The target is the Excinuclease ABC, C subunit-like protein from Caulobacteraceae.

Target sequence: MAFYTYTLASRRNGTLYTGSTDDLIARVSQHKAKTFQGFTAQYGVDQLVWFEVHDSRDGAFRRERQIKKWKRRWKVQMIEENNPDWRDLYDEVRLGDLKDASDWVPACAGMSGVKNDG

Starting nanobody: QVQLVESGGGLVQPGGSLRLSCAASGFYFRFAGMTWVRQAPGKGPEWIAVIFANGRIFRTDSTKGRFTISRDNAKNTLYLQMTSLKPEDTALYYCAKYIFGTEDPPYRGPGTQVTVSS

A model of the two together, with the target as the first chain:
Amino acid sequence: MAFYTYTLASRRNGTLYTGSTDDLIARVSQHKAKTFQGFTAQYGVDQLVWFEVHDSRDGAFRRERQIKKWKRRWKVQMIEENNPDWRDLYDEVRLGDLKDASDWVPACAGMSGVKNDG
Amino acid sequence: QVQLVESGGGLVQPGGSLRLSCAASGFYFRFAGMTWVRQAPGKGPEWIAVIFANGRIFRTDSTKGRFTISRDNAKNTLYLQMTSLKPEDTALYYCAKYIFGTEDPPYRGPGTQVTVSS
């Protein structure tokens, strides 16, 4: 079973939120649902810009606490190393679970299979 | 669970070549930075190279011309192509999931032994 530490952004270099969860897609969906229900229709903090897998809930939680103590510039550097364009990774993660490498076979063969990639 | 399994090591003569592989499972490989590290007997770990999800590569100066890191996201596999091998390259080579802000990443494989000798 996988656990996640994640960071959401309101926009490029915007407001950041860091959390941890055992169901990344469901948790980010909840954040996006709150934005849709928001009072002012302003940008919510619901763009998944970074995440990290852990083997334990405790490890994901400790990482969350560590990141929350960092200065903003370190959080931005963490995001931009792997996601310099601040892309919202939500759809790619959601679709990637359905199309990971073990399920994705070149179009000439079966494109899905049983896997647990996190 | 995060799992990393290296292969491709062995005994090779000076000047030879080897291609190391690292099979990854239990996390979203295509969103993770990945790194190769080696450890020679009686020495501390030596970082070799990192490849980020967006394809950016950073490597030590000593391996810039001889070792090439690459990844195949469709196969959840990380590679290290080694050429012009020297006895000083003898070490245990292991892959690890890159974790920003730590020098001792908790998710590494058991390693594959590379021995360069006549």

All structures here are computer models, and the effects on binding are predicted from those models rather than measured.

The first design makes two mutations in the nanobody, F31→V and I99→Q (numbering is sequential along each chain). In CDR1, F31 rests against target F51, L89, E92 and V93, and its backbone hydrogen-bonds to target N82. In CDR3, I99 lies against target E52. Predicted affinity decreases, so the starting sequence remains the baseline. The variant cannot be placed reliably on the target, but valine may be too short to cover the largely hydrophobic patch under the ring.

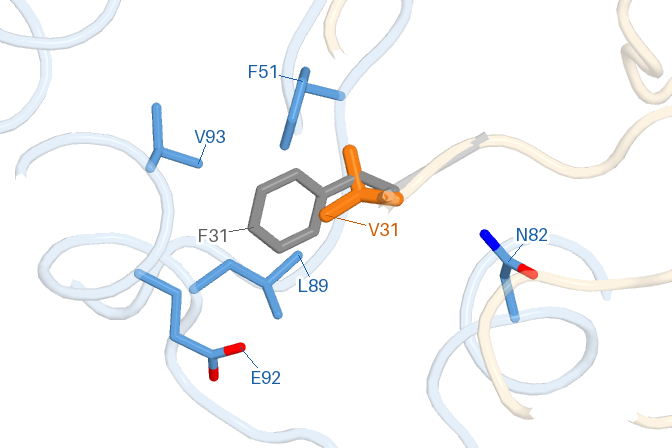
F31→V overlaid on the baseline pose, with the old side chain gray, the new one orange, and target F51, N82, L89, E92 and V93 blue. Dashes in these pictures mark polar contacts in a single prediction; only those that persist from model to model count as bonds in the text.

The next design pairs A32→F with I99→N. A32 only grazes target N82, while I99 contacts target E52. This design ranks lower than the baseline and has no dependable binding pose. A bulky ring may not fit where alanine sits, or the polar asparagine may be a poor substitute for isoleucine's hydrocarbon surface.

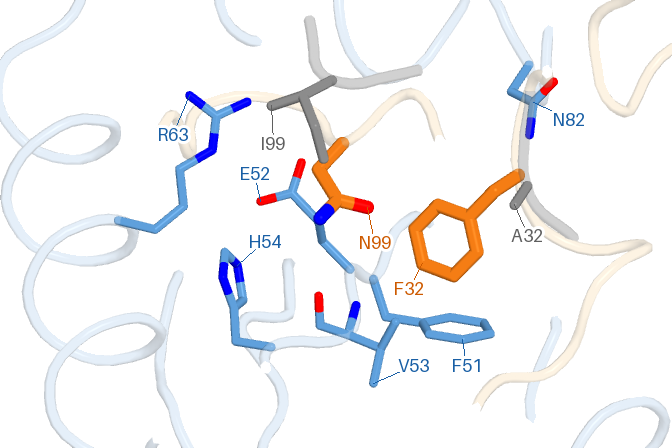
A32→F and I99→N on the baseline pose, near target F51, E52, R63 and N82.

N54→G in CDR2 comes with P105→F in CDR3. N54 brushes target E81, N82 and P84, and P105 has no lasting contact with the target. The pair is predicted to boost binding and becomes the baseline. G54 just reaches target N82, F105 makes no consistent contact, and the nanobody shifts so that its I99 loosens from target E52. These contacts do not explain the gain, although adding a glycine and removing a proline could both let the loops settle differently.

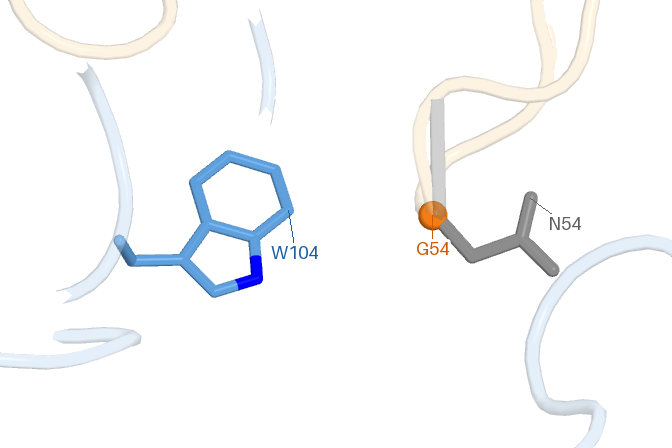
N54→G with target W104, the earlier binder overlaid on the new pose.

On this baseline, a design combines I57→T and K97→W. I57 makes no regular contact, whereas K97 lies against V53 on a target strand. Predicted affinity decreases, and the binding geometry is uncertain. One plausible cause is that a rigid indole cannot follow the path of the slender, flexible lysine.

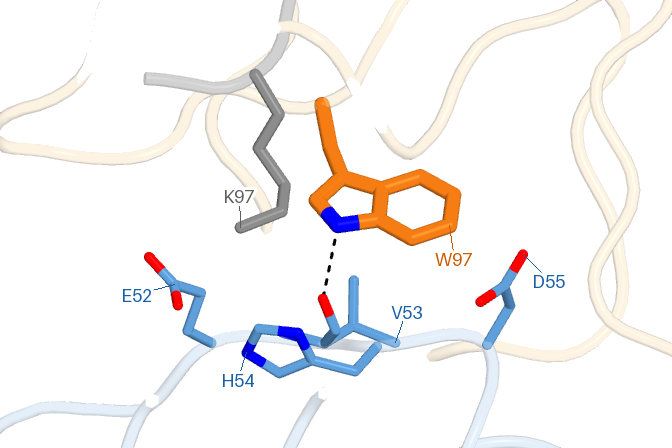
K97→W beside target E52, V53, H54 and D55.

G54→L and R56→K both alter CDR2, where G54 lightly touches target N82 and R56 skims target E81. Predicted affinity is essentially unchanged, and the baseline stays. L54 now leans on target P84, K56 has no persistent partner, and a shift in pose returns binder I99 to target E52. Position 54 appears to have room for a larger side chain, though added contact need not bring a net benefit.

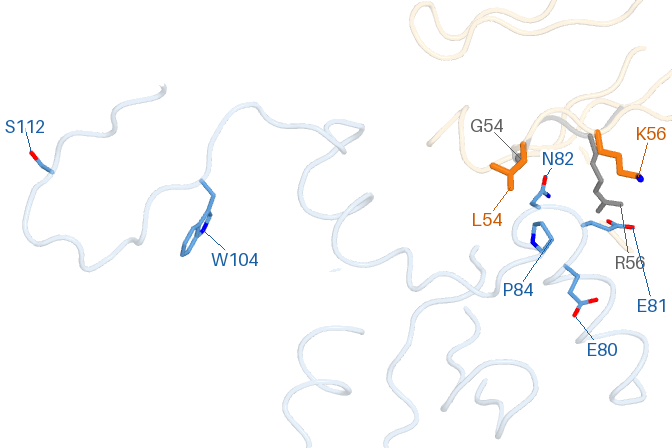
G54→L and R56→K with target E80, E81, N82 and P84.

Another CDR2 design makes A53→G and the reversion G54→N. A53 sits against target N82 and hydrogen-bonds to it through the backbone, while G54 grazes the same residue. The design ranks about level with the baseline and is not kept. G53 retains the hydrogen bond, and N54 again brushes target E81, N82 and P84. As the pose shifts, binder F31 gains a backbone bond to target N82 and binder I99 meets target E52. Glycine therefore seems dispensable at position 54.

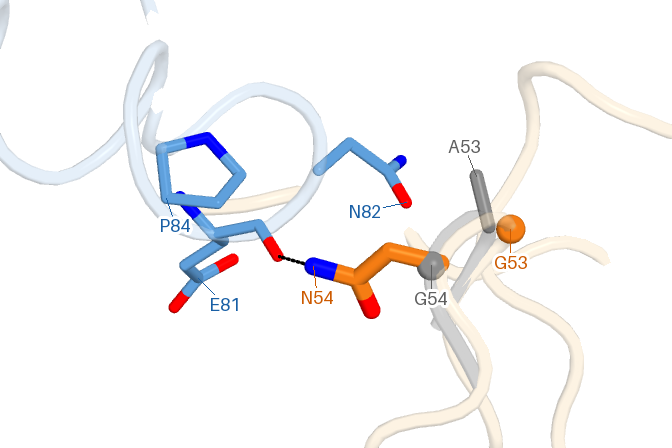
A53→G and G54→N near target E81, N82 and P84, the earlier binder overlaid on the new pose.

A53→N is then tried with Y98→F. A53 holds target N82, and Y98 both rests on and hydrogen-bonds to target E81. The mutations are predicted to diminish binding sharply, and no trustworthy pose emerges. Phenylalanine lacks the hydroxyl that can donate a hydrogen bond to glutamate, which is a likely cost, but a polar side chain at position 53 may also contribute.

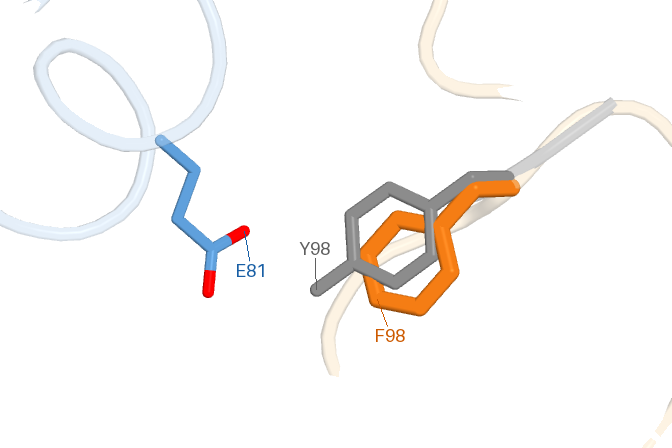
Y98→F on the baseline pose, next to target E81.

The next mutations are G33→E and Y107→Q. The backbone of G33 bonds to target N82. Y107 lies against target H54 and D55, hydrogen-bonding to the histidine and to the aspartate's backbone. This design ranks far lower, with its placement unresolved. Glutamate would bring bulk and negative charge near target E81, and glutamine cannot reproduce the flat ring of tyrosine, so either could be responsible.

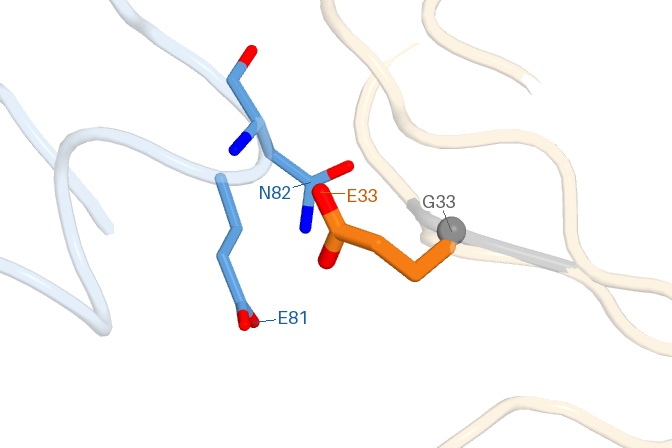
G33→E on the baseline pose, with target E81 and N82.

Y28→W and F52→Q change two aromatic residues. Y28 nestles among target Y4, F51 and V93, while F52 covers target E81 and N82. Predicted affinity decreases steeply. Without a reliable model of the complex, the reasons are tentative: tryptophan may be too large for the first site, and glutamine gives up a broad packing face at the second.

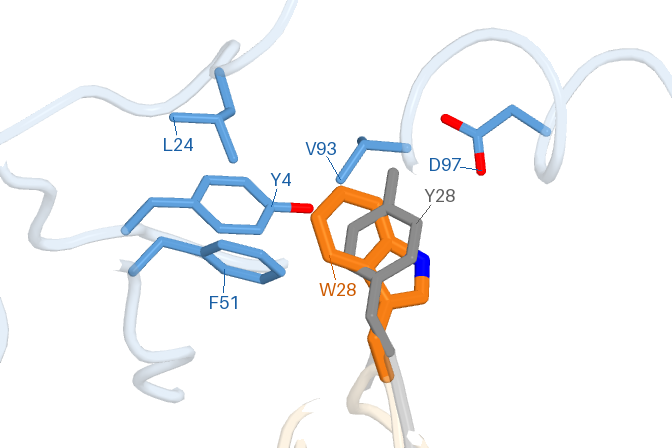
Y28→W among target Y4, L24, F51, V93 and D97.

Another design introduces G33→Q and F100→Q. G33 makes its backbone bond to target N82. F100 contacts target W70, W74, Q77, M78 and E81, and its backbone bonds to target R63. A large decrease in predicted affinity follows, and the pose is uncertain. Tryptophan and methionine offer a greasy surface that should suit a phenyl ring much better than an amide, and glutamine may also crowd position 33.

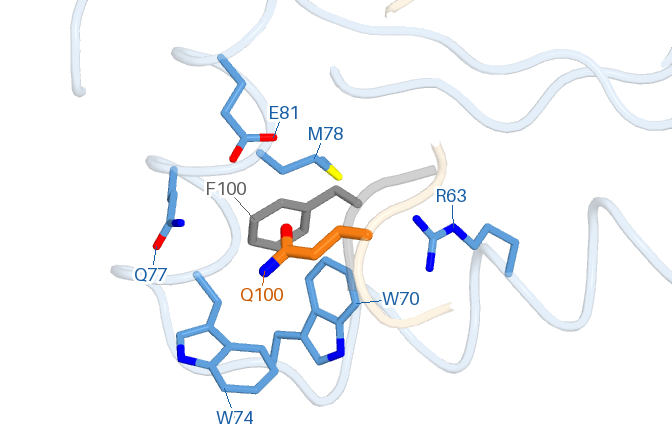
F100→Q on the baseline pose, with target R63, W70, W74, Q77, M78 and E81.

G33→A and G55→R each replace a glycine. G33 bonds to target N82, whereas G55 has no stable target contact. The design ranks far below the baseline and yields no convincing pose. Every substitution of G33 has come with a large predicted loss, which suggests little room for a side chain there. Each has a companion mutation, however, and here the arginine could itself disturb CDR2.

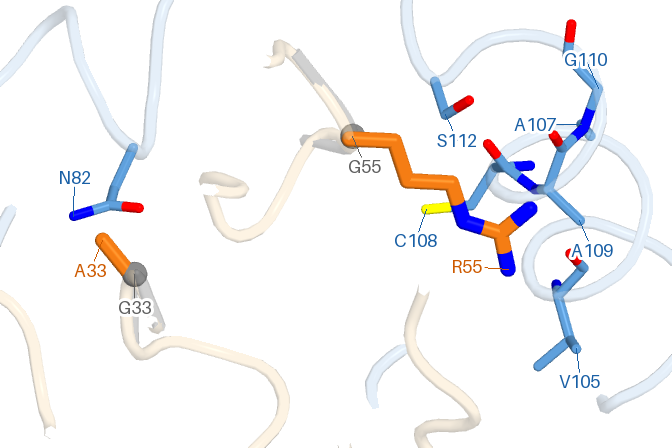
G33→A and G55→R on the baseline pose, with target residues including N82, V105, C108 and S112.

F31→M is combined with Y107→A. In the baseline, F31 touches target F51, L89, E92, V93 and L98, and Y107 engages target H54 and D55. Together they are predicted to diminish binding greatly, and the new contacts cannot be assigned. Methionine at least remains hydrophobic, while alanine removes both the ring and the hydroxyl of Y107. Chemistry thus casts more suspicion on position 107, though this design cannot separate the two.

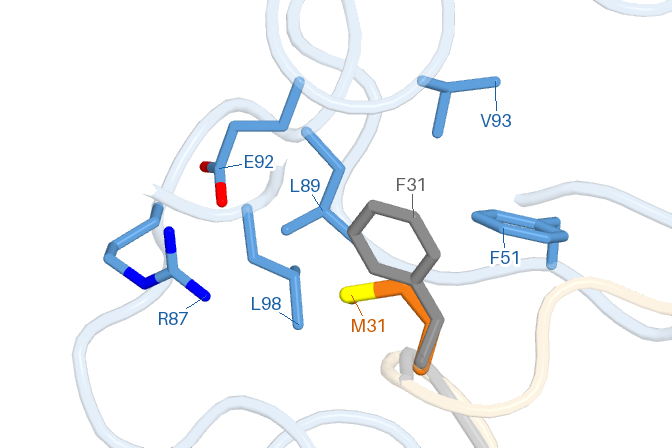
F31→M on the baseline pose, with target F51, L89, E92, V93 and L98.

F31→Y comes next, alongside R56→E. F31 occupies the patch around target F51, L89 and V93, and R56 lightly contacts target E81. Predicted affinity decreases markedly, with no well-defined pose. Tyrosine may push a hydroxyl into nonpolar surroundings, and the charge reversal at position 56 may repel target E81.

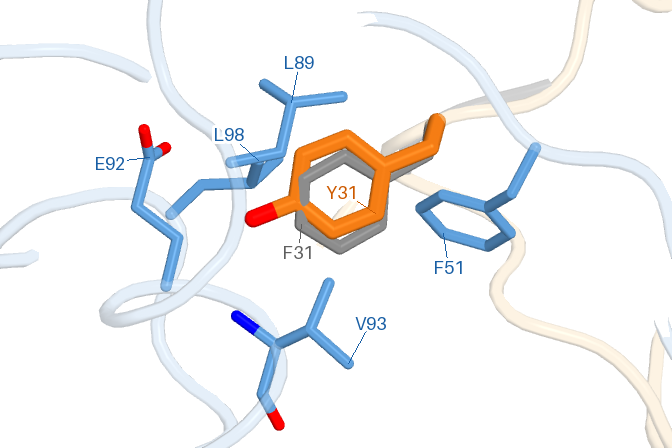
F31→Y on the baseline pose, facing target F51, L89, E92, V93 and L98.

The following design carries R30→A and I99→H. R30 lies along target D97 and L98, while I99 only skims target E52 and R63. It ranks much lower than the baseline, and its arrangement on the target is unclear. Alanine removes a long, positive side chain beside an acidic stretch, which may matter. Histidine, like the glutamine and asparagine tried earlier, also makes position 99 more polar.

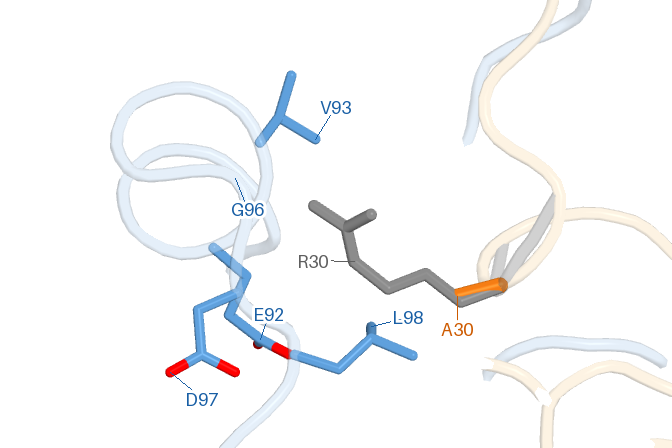
R30→A on the baseline pose, near target E92, V93, G96, D97 and L98.

F31→M is now paired with A53→M. F31 contacts target F51, L89, E92, V93 and L98, and A53 contacts target N82. This combination is predicted to boost binding strongly and becomes the baseline. In a shifted pose, M53 keeps its backbone bond and packing with target N82 and extends to N83 and L89. M31 retains target F51, E92 and V93, gives up L89 and L98, and forms a backbone bond to N82. The long, flexible M53 plausibly fills space that alanine leaves empty, although neither mutation is tested alone. Since M31 is tolerated here, Y107→A looks more likely to explain the earlier loss.

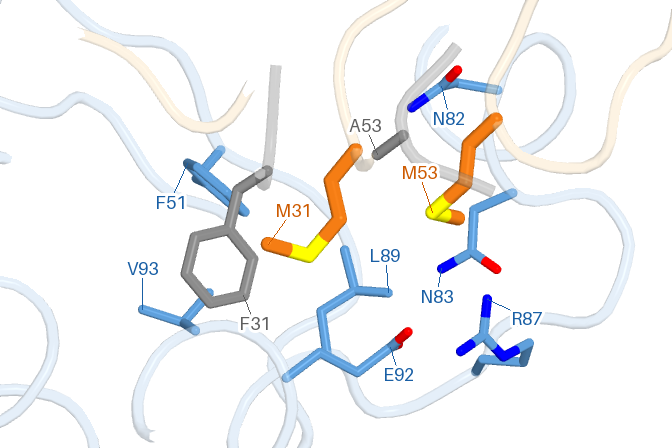
F31→M and A53→M with target F51, N82, N83, L89, E92 and V93.

From there, a design makes Y28→F and the reversion M31→F. Y28 touches target Y4, F51, V93, G96 and D97 and hydrogen-bonds to D97, while M31 rests on target F51, E92 and V93. Predicted affinity increases, and both mutations enter the baseline. F28 keeps target Y4, F51 and V93 but loses G96 and D97, and F31 makes the same contacts as methionine. The pose shifts, taking binder V2 off target V53. Phenyl rings may fit this shared hydrophobic patch more snugly, and the bond to target D97 appears expendable.

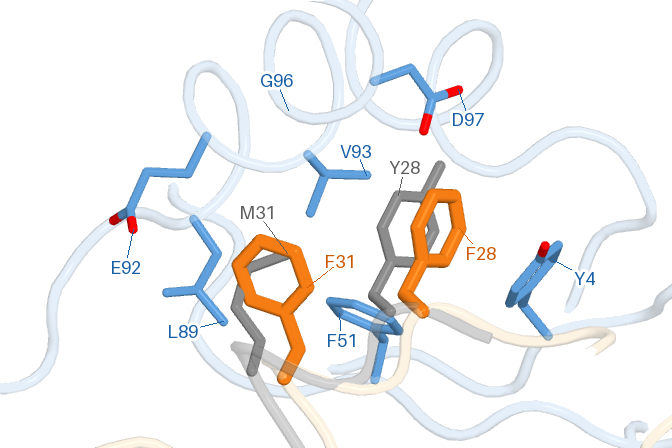
Y28→F and M31→F with target Y4, F51, E92, V93 and D97.

F52→Y and R56→I return to CDR2. F52 lies over target E81 and N82, and in this baseline R56 hydrogen-bonds to the backbone of target E80 and E81. The design ranks far lower and cannot be positioned with confidence. An isoleucine side chain cannot donate those hydrogen bonds, and the added hydroxyl at position 52 may also be hard to accommodate.

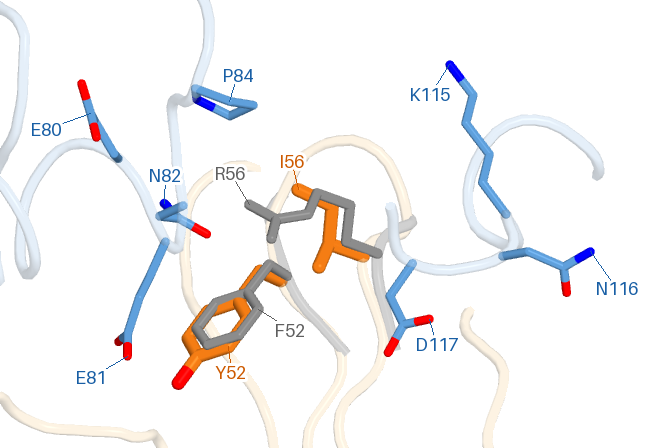
F52→Y and R56→I on the baseline pose, near target E80, E81, N82 and P84.

The best design overall carries Y28→F, A53→M, N54→G and P105→F, and its predicted affinity is far higher than that of the starting nanobody.

Final nanobody: QVQLVESGGGLVQPGGSLRLSCAASGFFFRFAGMTWVRQAPGKGPEWIAVIFMGGRIFRTDSTKGRFTISRDNAKNTLYLQMTSLKPEDTALYYCAKYIFGTEDFPYRGPGTQVTVSS

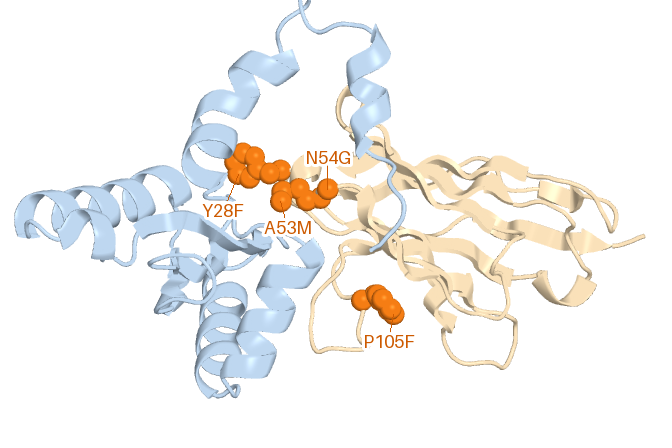
The final complex, with the target pale blue, the binder pale orange, and side chains that differ from the start as orange spheres.

Against this target, the predictions favor hydrophobic side chains on two patches. Binder F28 and F31 share the surface around target F51 and V93, with methionine also workable at position 31, and binder F100 meets target W70, W74 and M78. A long nonpolar residue at binder position 53, here methionine, reaches target L89, while the backbones of binder residues 31 and 53 hydrogen-bond to target N82.

Around these, the predictions favor keeping binder F52 over target E81 and N82, binder R56 and Y98 as hydrogen-bond donors to the target's E80–E81 segment, and binder K97, I99 and Y107 along target E52 to D55. Binder position 54 seems permissive, and F105 has no evident contact role.

Because the mutations come in pairs, the cautions are inferences. The predictions argue against adding a side chain at binder G33, placing tryptophan at 28 or 97, using valine or tyrosine at 31, making 99 or 100 polar, trimming R30, and removing the hydrogen-bond donors at 56, 98 or 107.